# Shaping a nanobody against a LuxR-type helix-turn-helix domain

This site asks a binder to cover nonpolar side chains while satisfying the polar groups among them. It spans helices and loops, where exposed backbone and charged side chains give up water only at a cost. The target is an HTH luxR-type domain-containing protein from Actinomycetes, possibly represented here by a single domain.

Target sequence: MASDEPTAWAGTDLRILALLAEGHTVDAIARHVGLSVRTVRRRLRVVADRLGVETTIESVVHAVRAGLI

Starting nanobody: EVQLVESGGGLVQAGGSLRLSCAASGSISSVDAVGWYRQAPGKQRVVVASIYSSGETFYSNSVKGRFTISRDNAKNTVYLQMNSLKPEDTAVYYCWLVSPSRRQYWGQGTQVTVSS

Folding the sequences together gives this model.
Amino acid sequence: MASDEPTAWAGTDLRILALLAEGHTVDAIARHVGLSVRTVRRRLRVVADRLGVETTIESVVHAVRAGLI
Amino acid sequence: EVQLVESGGGLVQAGGSLRLSCAASGSISSVDAVGWYRQAPGKQRVVVASIYSSGETFYSNSVKGRFTISRDNAKNTVYLQMNSLKPEDTAVYYCWLVSPSRRQYWGQGTQVTVSS
Repeated sequence: MASDEPTAWAGTDLRILALLAEGHTVDAIARHVGLSVRTVRRRLRVVADRLGVETTIESVVHAVRAGLI
Repeated sequence: EVQLVESGGGLVQAGGSLRLSCAASGSISSVDAVGWYRQAPGKQRVVVASIYSSGETFYSNSVKGRFTISRDNAKNTVYLQMNSLKPEDTAVYYCWLVSPSRRQYWGQGTQVTVSS
């Protein structure tokens, strides 16, 4: 069994990043995941802070390279 | 399932060095990513360094030039060499691995404390 899934990579955040990688807008992503646009943007800021990067694109690149998406 | 066990943490004075090790219970040669995260009290767990399946490495800006990630596939071990340590490097350091099936594995963490 994998260790407890730590809060570092929530499944919703990975879903948001995957949808960005597919070219969806934040508005469309919010609808897909059942969250407000504001909440999606806040989650993306937290993800970028986690990675020590400044842009959402850098977050997507990390997730793809790490095989998370 | 993969188990990860960190070692090498401890107390060190600013400017000093530590080497962290992470032993994996299975082969790490084919994984999508291995790396290190850290978590300071009251803060979220953040990336420190990673090695991707491509062989490319990533370092957070706060550690570039001071920390080096490496791996020994024969020993299924990932290392983090930490030089020029600063008090802000104080945290629990976690080993992290992503399998080809997109499953994430975490170690238990090892404490690093850097005193001024």

Every structure and outcome here comes from computed predictions of the interface, with no affinity measured. Residues are numbered sequentially along each chain, without an antibody scheme. Each variant is built on and compared with the incumbent, the best design so far.

## p.Val31Ala and p.Asp32Asn

In the binder's CDR1, Val31 has no steady target contact, while Asp32 rests against target Gly67. The pair of substitutions is expected to help, and this variant becomes the incumbent.

Ala31 stays out of contact, but Asn32 adds a hydrogen bond to the backbone of target Gly67. An amide can donate hydrogen bonds where a carboxylate cannot, which may explain the gain, although the substitutions are not tested separately.

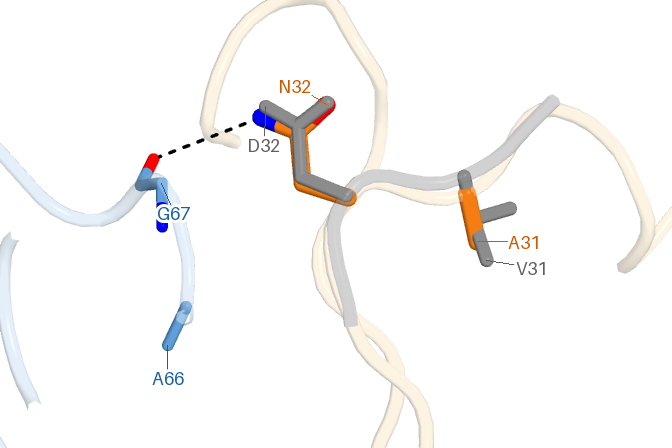
Binder p.Asp32Asn and p.Val31Ala, with old side chains gray, new ones orange, and target Ala66 and Gly67 blue. Each close-up shows one of several predicted models, with close polar atoms joined by dashes; a bond that most other predictions lack is treated as absent in the text.

## p.Asn32Ile and p.Ala33Leu

Binder Asn32 bonds to target Gly67, and its CDR1 neighbour Ala33 touches target Ala66. Replacing both is expected to hurt greatly, so the incumbent stays.

No reliable binding arrangement emerges, leaving no new contacts to interpret. Isoleucine's side chain cannot form hydrogen bonds, and either branched residue might fit poorly.

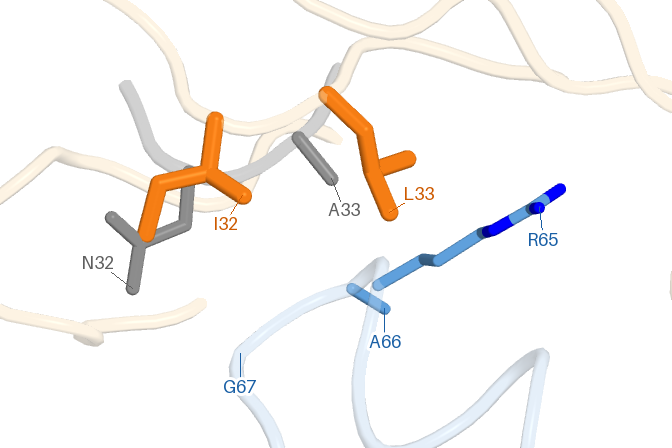
Binder p.Asn32Ile and p.Ala33Leu with target Arg65, Ala66 and Gly67.

## p.Asn32Tyr and p.Gln104Tyr

Tyrosines replace binder Asn32, the partner of target Gly67, and CDR3 Gln104, which lies against target Trp9 and Leu68. This is expected to hurt severely, and neither is kept.

The nanobody cannot be placed with confidence. Aromatic rings may be too bulky for one or both of the spaces the amides occupy.

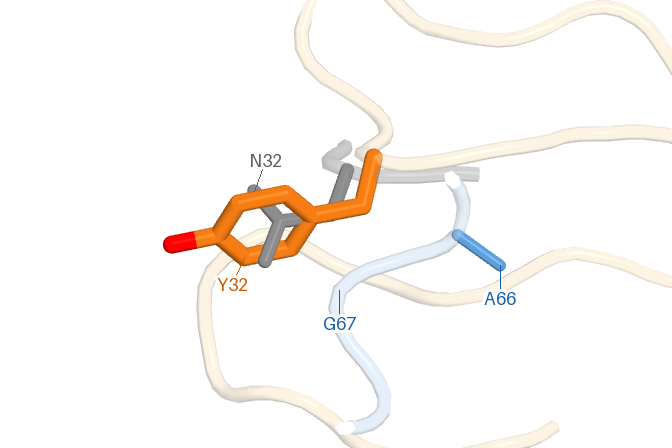
Binder p.Asn32Tyr beside target Ala66 and Gly67.

## p.Phe58Met and p.Arg102His

CDR2 Phe58 contacts target Val53 and His62, while CDR3 Arg102 lies against target Ile69 and bonds to its backbone. These substitutions are expected to hurt, and the incumbent stands.

Met58 only grazes target Leu51, Val53 and His62, suggesting that a flexible chain covers this patch less well than a ring. His102 bonds to the backbone of target Gly67 while binder Asn32 loses its bond there, perhaps through competition. Binder Gln44 also loses its bond to the backbone of target Val46.

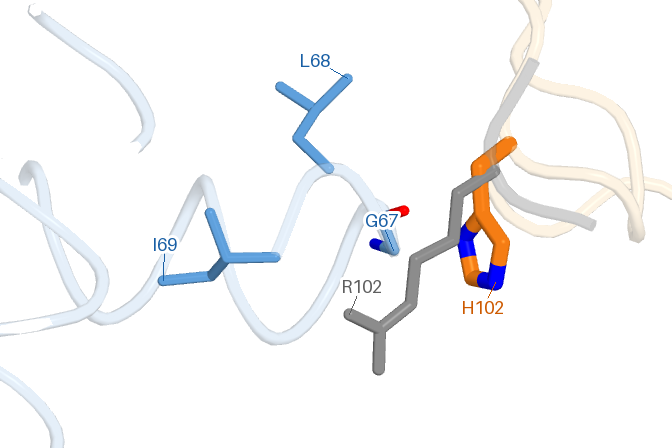
Binder p.Arg102His with target Gly67, Leu68 and Ile69.

## p.Asn32Lys and p.Val98Gly

Binder Asn32 bonds to target Gly67, and CDR3 Val98 meets target Leu68. Changing them together is expected to hurt, so the variant is set aside.

Lys32 still touches target Gly67 but lacks the hydrogen bond, and Gly98 merely brushes target Ala66. Losing that bond and the valine's nonpolar contact plausibly outweighs gains elsewhere, such as binder Trp96 reaching target Ala66.

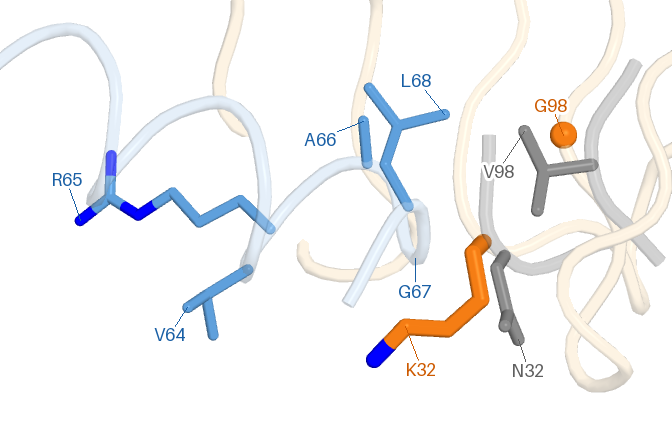
Binder p.Asn32Lys and p.Val98Gly with target residues Val64 through Leu68.

## p.Asn32Lys and p.Arg102Leu

Binder Asn32 and Arg102 hold the target's C-terminal backbone at Gly67 and Ile69, respectively. The combination is expected to hurt badly and is not carried forward.

The modelled placement is unreliable. Since Lys32 allows a defined complex in the preceding variant, suspicion falls on Leu102, or on removing both polar anchors at once.

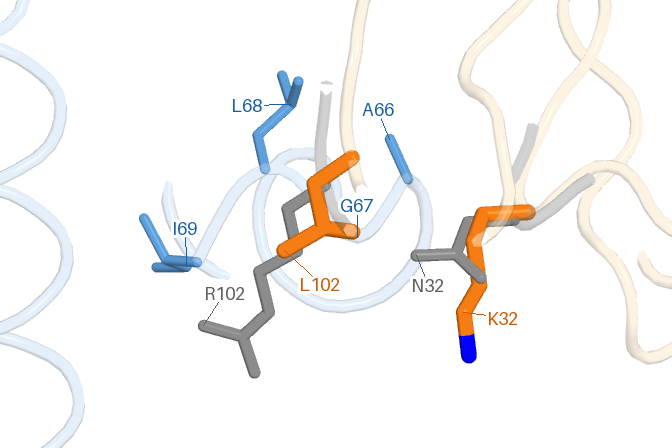
Binder p.Arg102Leu and p.Asn32Lys with target residues Ala66 through Ile69.

## p.Phe58Tyr and p.Trp96Ile

Binder Phe58 sits against target Val53 and His62, and CDR3 Trp96 against target Leu68. Together the substitutions are expected to help, giving a new incumbent.

Tyr58 keeps the contact with target His62 and bonds to the backbone of target Leu51. Ile96 makes no steady contact, but binder Gln104 gains a bond to the backbone of target Trp9. The added hydroxyl may satisfy exposed backbone, and removing the bulky indole may let neighbours settle; either could contribute.

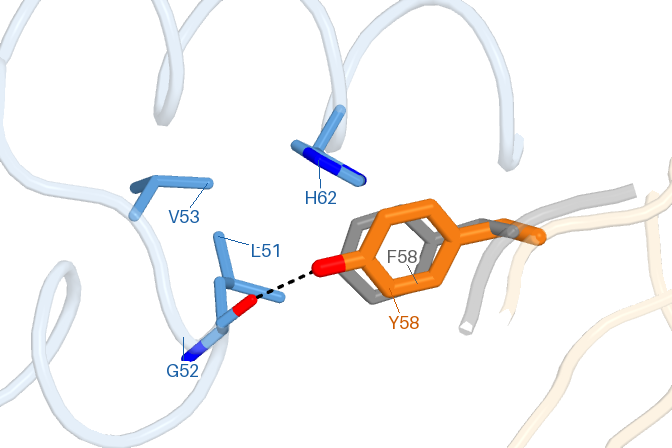
Binder p.Phe58Tyr with target Leu51, Gly52, Val53 and His62.

## p.Ala33Ile and p.Arg102Trp

In this incumbent, binder Ala33 touches target Ala66, and binder Arg102 touches target Ile69 without a steady hydrogen bond. Exchanging them is expected to hurt greatly, and both stay as they were.

No dependable complex is predicted. Isoleucine branches close to the backbone and tryptophan replaces a flexible cation with a rigid ring, so either might disturb the fit.

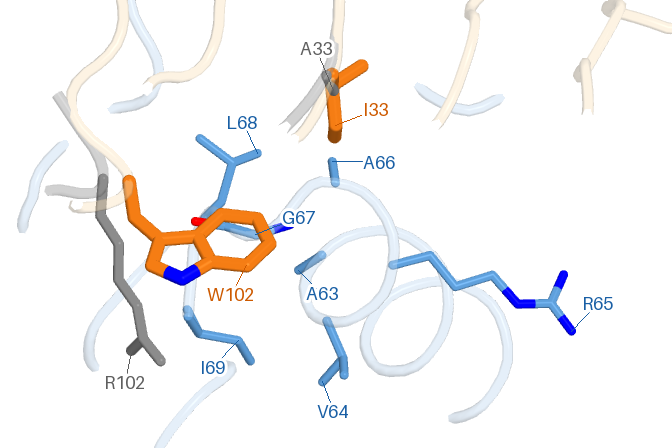
Binder p.Arg102Trp and p.Ala33Ile, overlaid on the earlier design's pose, with target residues Ala63 through Ile69.

## p.Glu56Asp and p.Arg102Leu

CDR2 Glu56 makes only glancing contact with target Arg65, while binder Arg102 rests on target Ile69. This pairing is expected to hurt severely, leaving the incumbent in place.

The binding geometry is uncertain. Leu102 again accompanies a large setback, hinting that this position needs polarity, though shortening the acidic side chain could also matter.

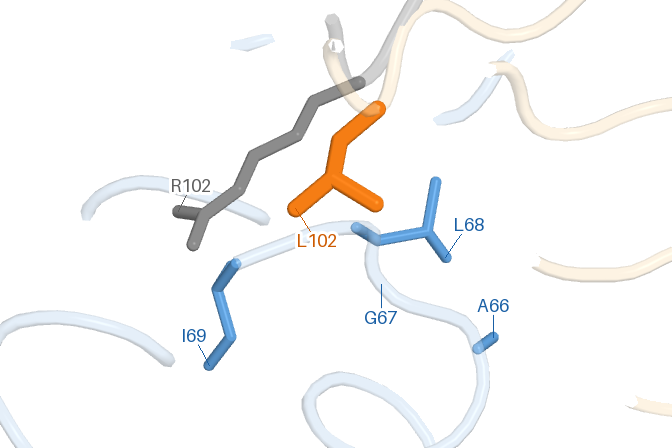
Binder p.Arg102Leu, overlaid on the earlier design's pose, with target residues Ala66 through Ile69.

## p.Tyr52Ile and p.Tyr58Ala

CDR2 Tyr52 bonds to target His62 and lies against target Arg65 and Ala66. Binder Tyr58 touches the same histidine and bonds to the backbone of target Leu51. Removing both tyrosines is expected to hurt greatly, and the variant is dropped.

The prediction settles on no trustworthy arrangement. Smaller aliphatic side chains probably cannot replace the rings' surface and the hydroxyls' hydrogen bonds.

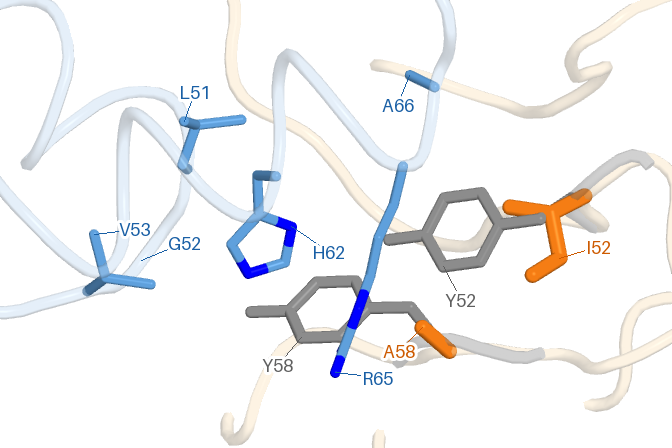
Binder p.Tyr58Ala and p.Tyr52Ile, overlaid on the earlier design's pose, with target residues including Leu51, His62, Arg65 and Ala66.

## p.Tyr58Arg and p.Arg102Asn

Binder Tyr58 spans target Leu51 and His62, and binder Arg102 meets target Ile69. The substitutions are expected to hurt badly, so the incumbent holds.

No convincing placement results. Arg58 may bring an unwelcome positive charge near target Arg65, while Asn102 may lack the reach of the binder's original arginine.

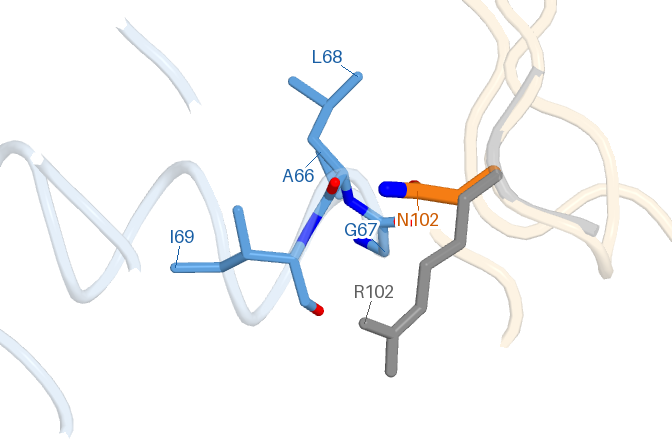
Binder p.Arg102Asn, overlaid on the earlier design's pose, with target residues Ala66 through Ile69.

## p.Asn32Tyr and p.Gln104His

Binder Asn32 bonds to target Gly67. Binder Gln104 touches target Trp9 and Leu68 and bonds to the tryptophan's backbone. Putting rings at both positions is expected to hurt severely, and neither is adopted.

The complex is again too uncertain to interpret. As with the earlier tyrosine pair, rings may fail to reproduce the fit of the slimmer amides.

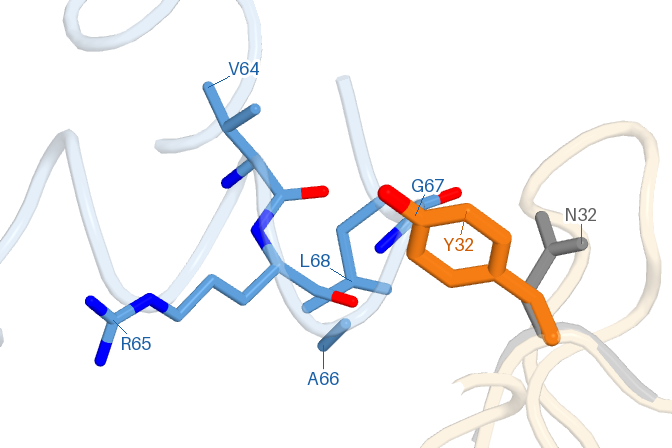
Binder p.Asn32Tyr, overlaid on the earlier design's pose, with target residues Val64 through Leu68.

## p.Ala33Met and p.Ser50His

Binder Ala33 touches target Ala66, whereas CDR2 Ser50 has no steady target partner. This pair is expected to help greatly, and the variant becomes the incumbent.

Met33 still contacts target Ala66, and His50 lightly brushes target Leu51. These modest changes do not explain so large a gain. Unbranched methionine may fill space that leucine and isoleucine fit poorly, but each was tried alongside another substitution.

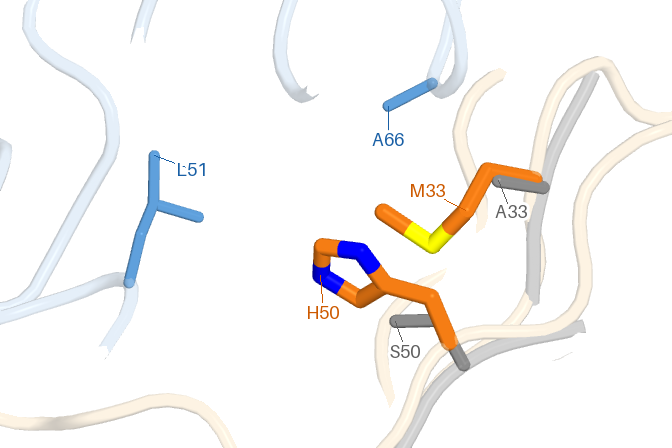
Binder p.Ala33Met and p.Ser50His with target Leu51 and Ala66.

## p.Tyr58Trp and p.Ile96Val

Binder Tyr58 bonds to the backbone of target Leu51 and touches target His62, while binder Ile96 now grazes target Trp9. Replacing them is expected to hurt greatly, so the incumbent remains.

Trp58 keeps the histidine contact without the hydrogen bond, and Val96 has no steady contact. Binder Arg102 also loses the bond to target Ile69 that the incumbent had regained. Aromatic surface alone may be insufficient at binder position 58.

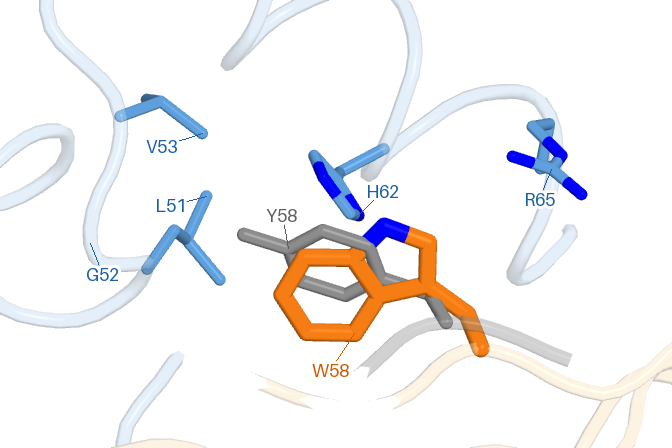
Binder p.Tyr58Trp with target Leu51, Gly52, Val53, His62 and Arg65.

## p.Tyr58His and p.Ile96Val

Histidine replaces binder Tyr58, which links target Leu51 and His62, and valine replaces binder Ile96 near target Trp9. The change is expected to hurt severely and is discarded.

His58 touches target His62 but makes no bond to target Leu51, perhaps because it is too short. Val96 lacks steady contact, and binder Gln44 and Arg102 lose their bonds to the target backbone.

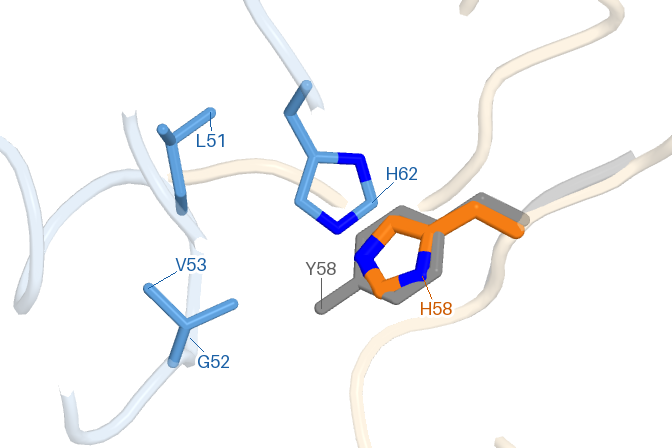
Binder p.Tyr58His with target Leu51, Gly52, Val53 and His62.

## p.Tyr58Val and p.Ile96Val

Valines replace binder Tyr58, the partner of target Leu51 and His62, and binder Ile96, which skims target Trp9. They are expected to hurt greatly, and the incumbent is retained.

Val58 scarcely reaches target His62 and Arg65, and Val96 again has no steady partner. Losing the tyrosine's hydrogen bond is a plausible cause across these three variants, but all share p.Ile96Val, which could also be responsible.

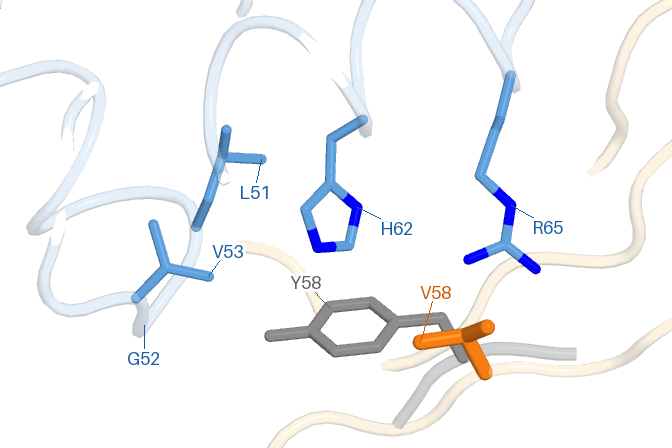
Binder p.Tyr58Val with target Leu51, Gly52, Val53, His62 and Arg65.

## The resulting design

The best design overall carries p.Val31Ala, p.Asp32Asn, p.Ala33Met, p.Ser50His, p.Phe58Tyr and p.Trp96Ile. Together they are expected to help greatly relative to the start, and the interface is predicted with confidence.

Final nanobody: EVQLVESGGGLVQAGGSLRLSCAASGSISSANMVGWYRQAPGKQRVVVAHIYSSGETYYSNSVKGRFTISRDNAKNTVYLQMNSLKPEDTAVYYCILVSPSRRQYWGQGTQVTVSS

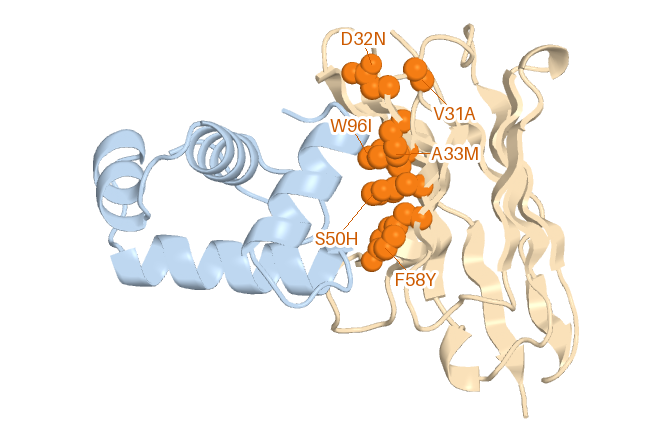
The whole final complex, with the target pale blue, the binder pale orange, and side chains that differ from the start as orange spheres.

## What this target wants from a binder

The predictions favor side chains that hydrogen-bond to exposed target backbone while lying against the nearby surface. In the binder, that means Asn32 for target Gly67, Tyr58 for target Leu51, a long, polar Arg102 for target Ile69, and Gln104 for target Trp9. Around them, binder Tyr52 bonds to target His62, while the binder's nonpolar Met33 and Val98 cover target Ala66 and Leu68. Met33 is favored together with binder His50, and Tyr58 together with binder Ile96, so these are best kept as pairs.

The binder's framework also carries part of the modelled interface, although it is never varied here. Its Tyr37 bonds to target Trp9, its Gln44 to target Val46, Asp49 and Arg50, and its Val47 backbone to the backbone of target Arg50.

The predictions disfavor variants that put rings at binder positions 32 and 104, strip position 98 to glycine, or give up Asn32, Arg102 or the CDR2 tyrosines. Because every substitution comes paired with another, these preferences remain inferences. Overall, the predictions favor adding bulk only where the hydrogen bonds to the target backbone survive.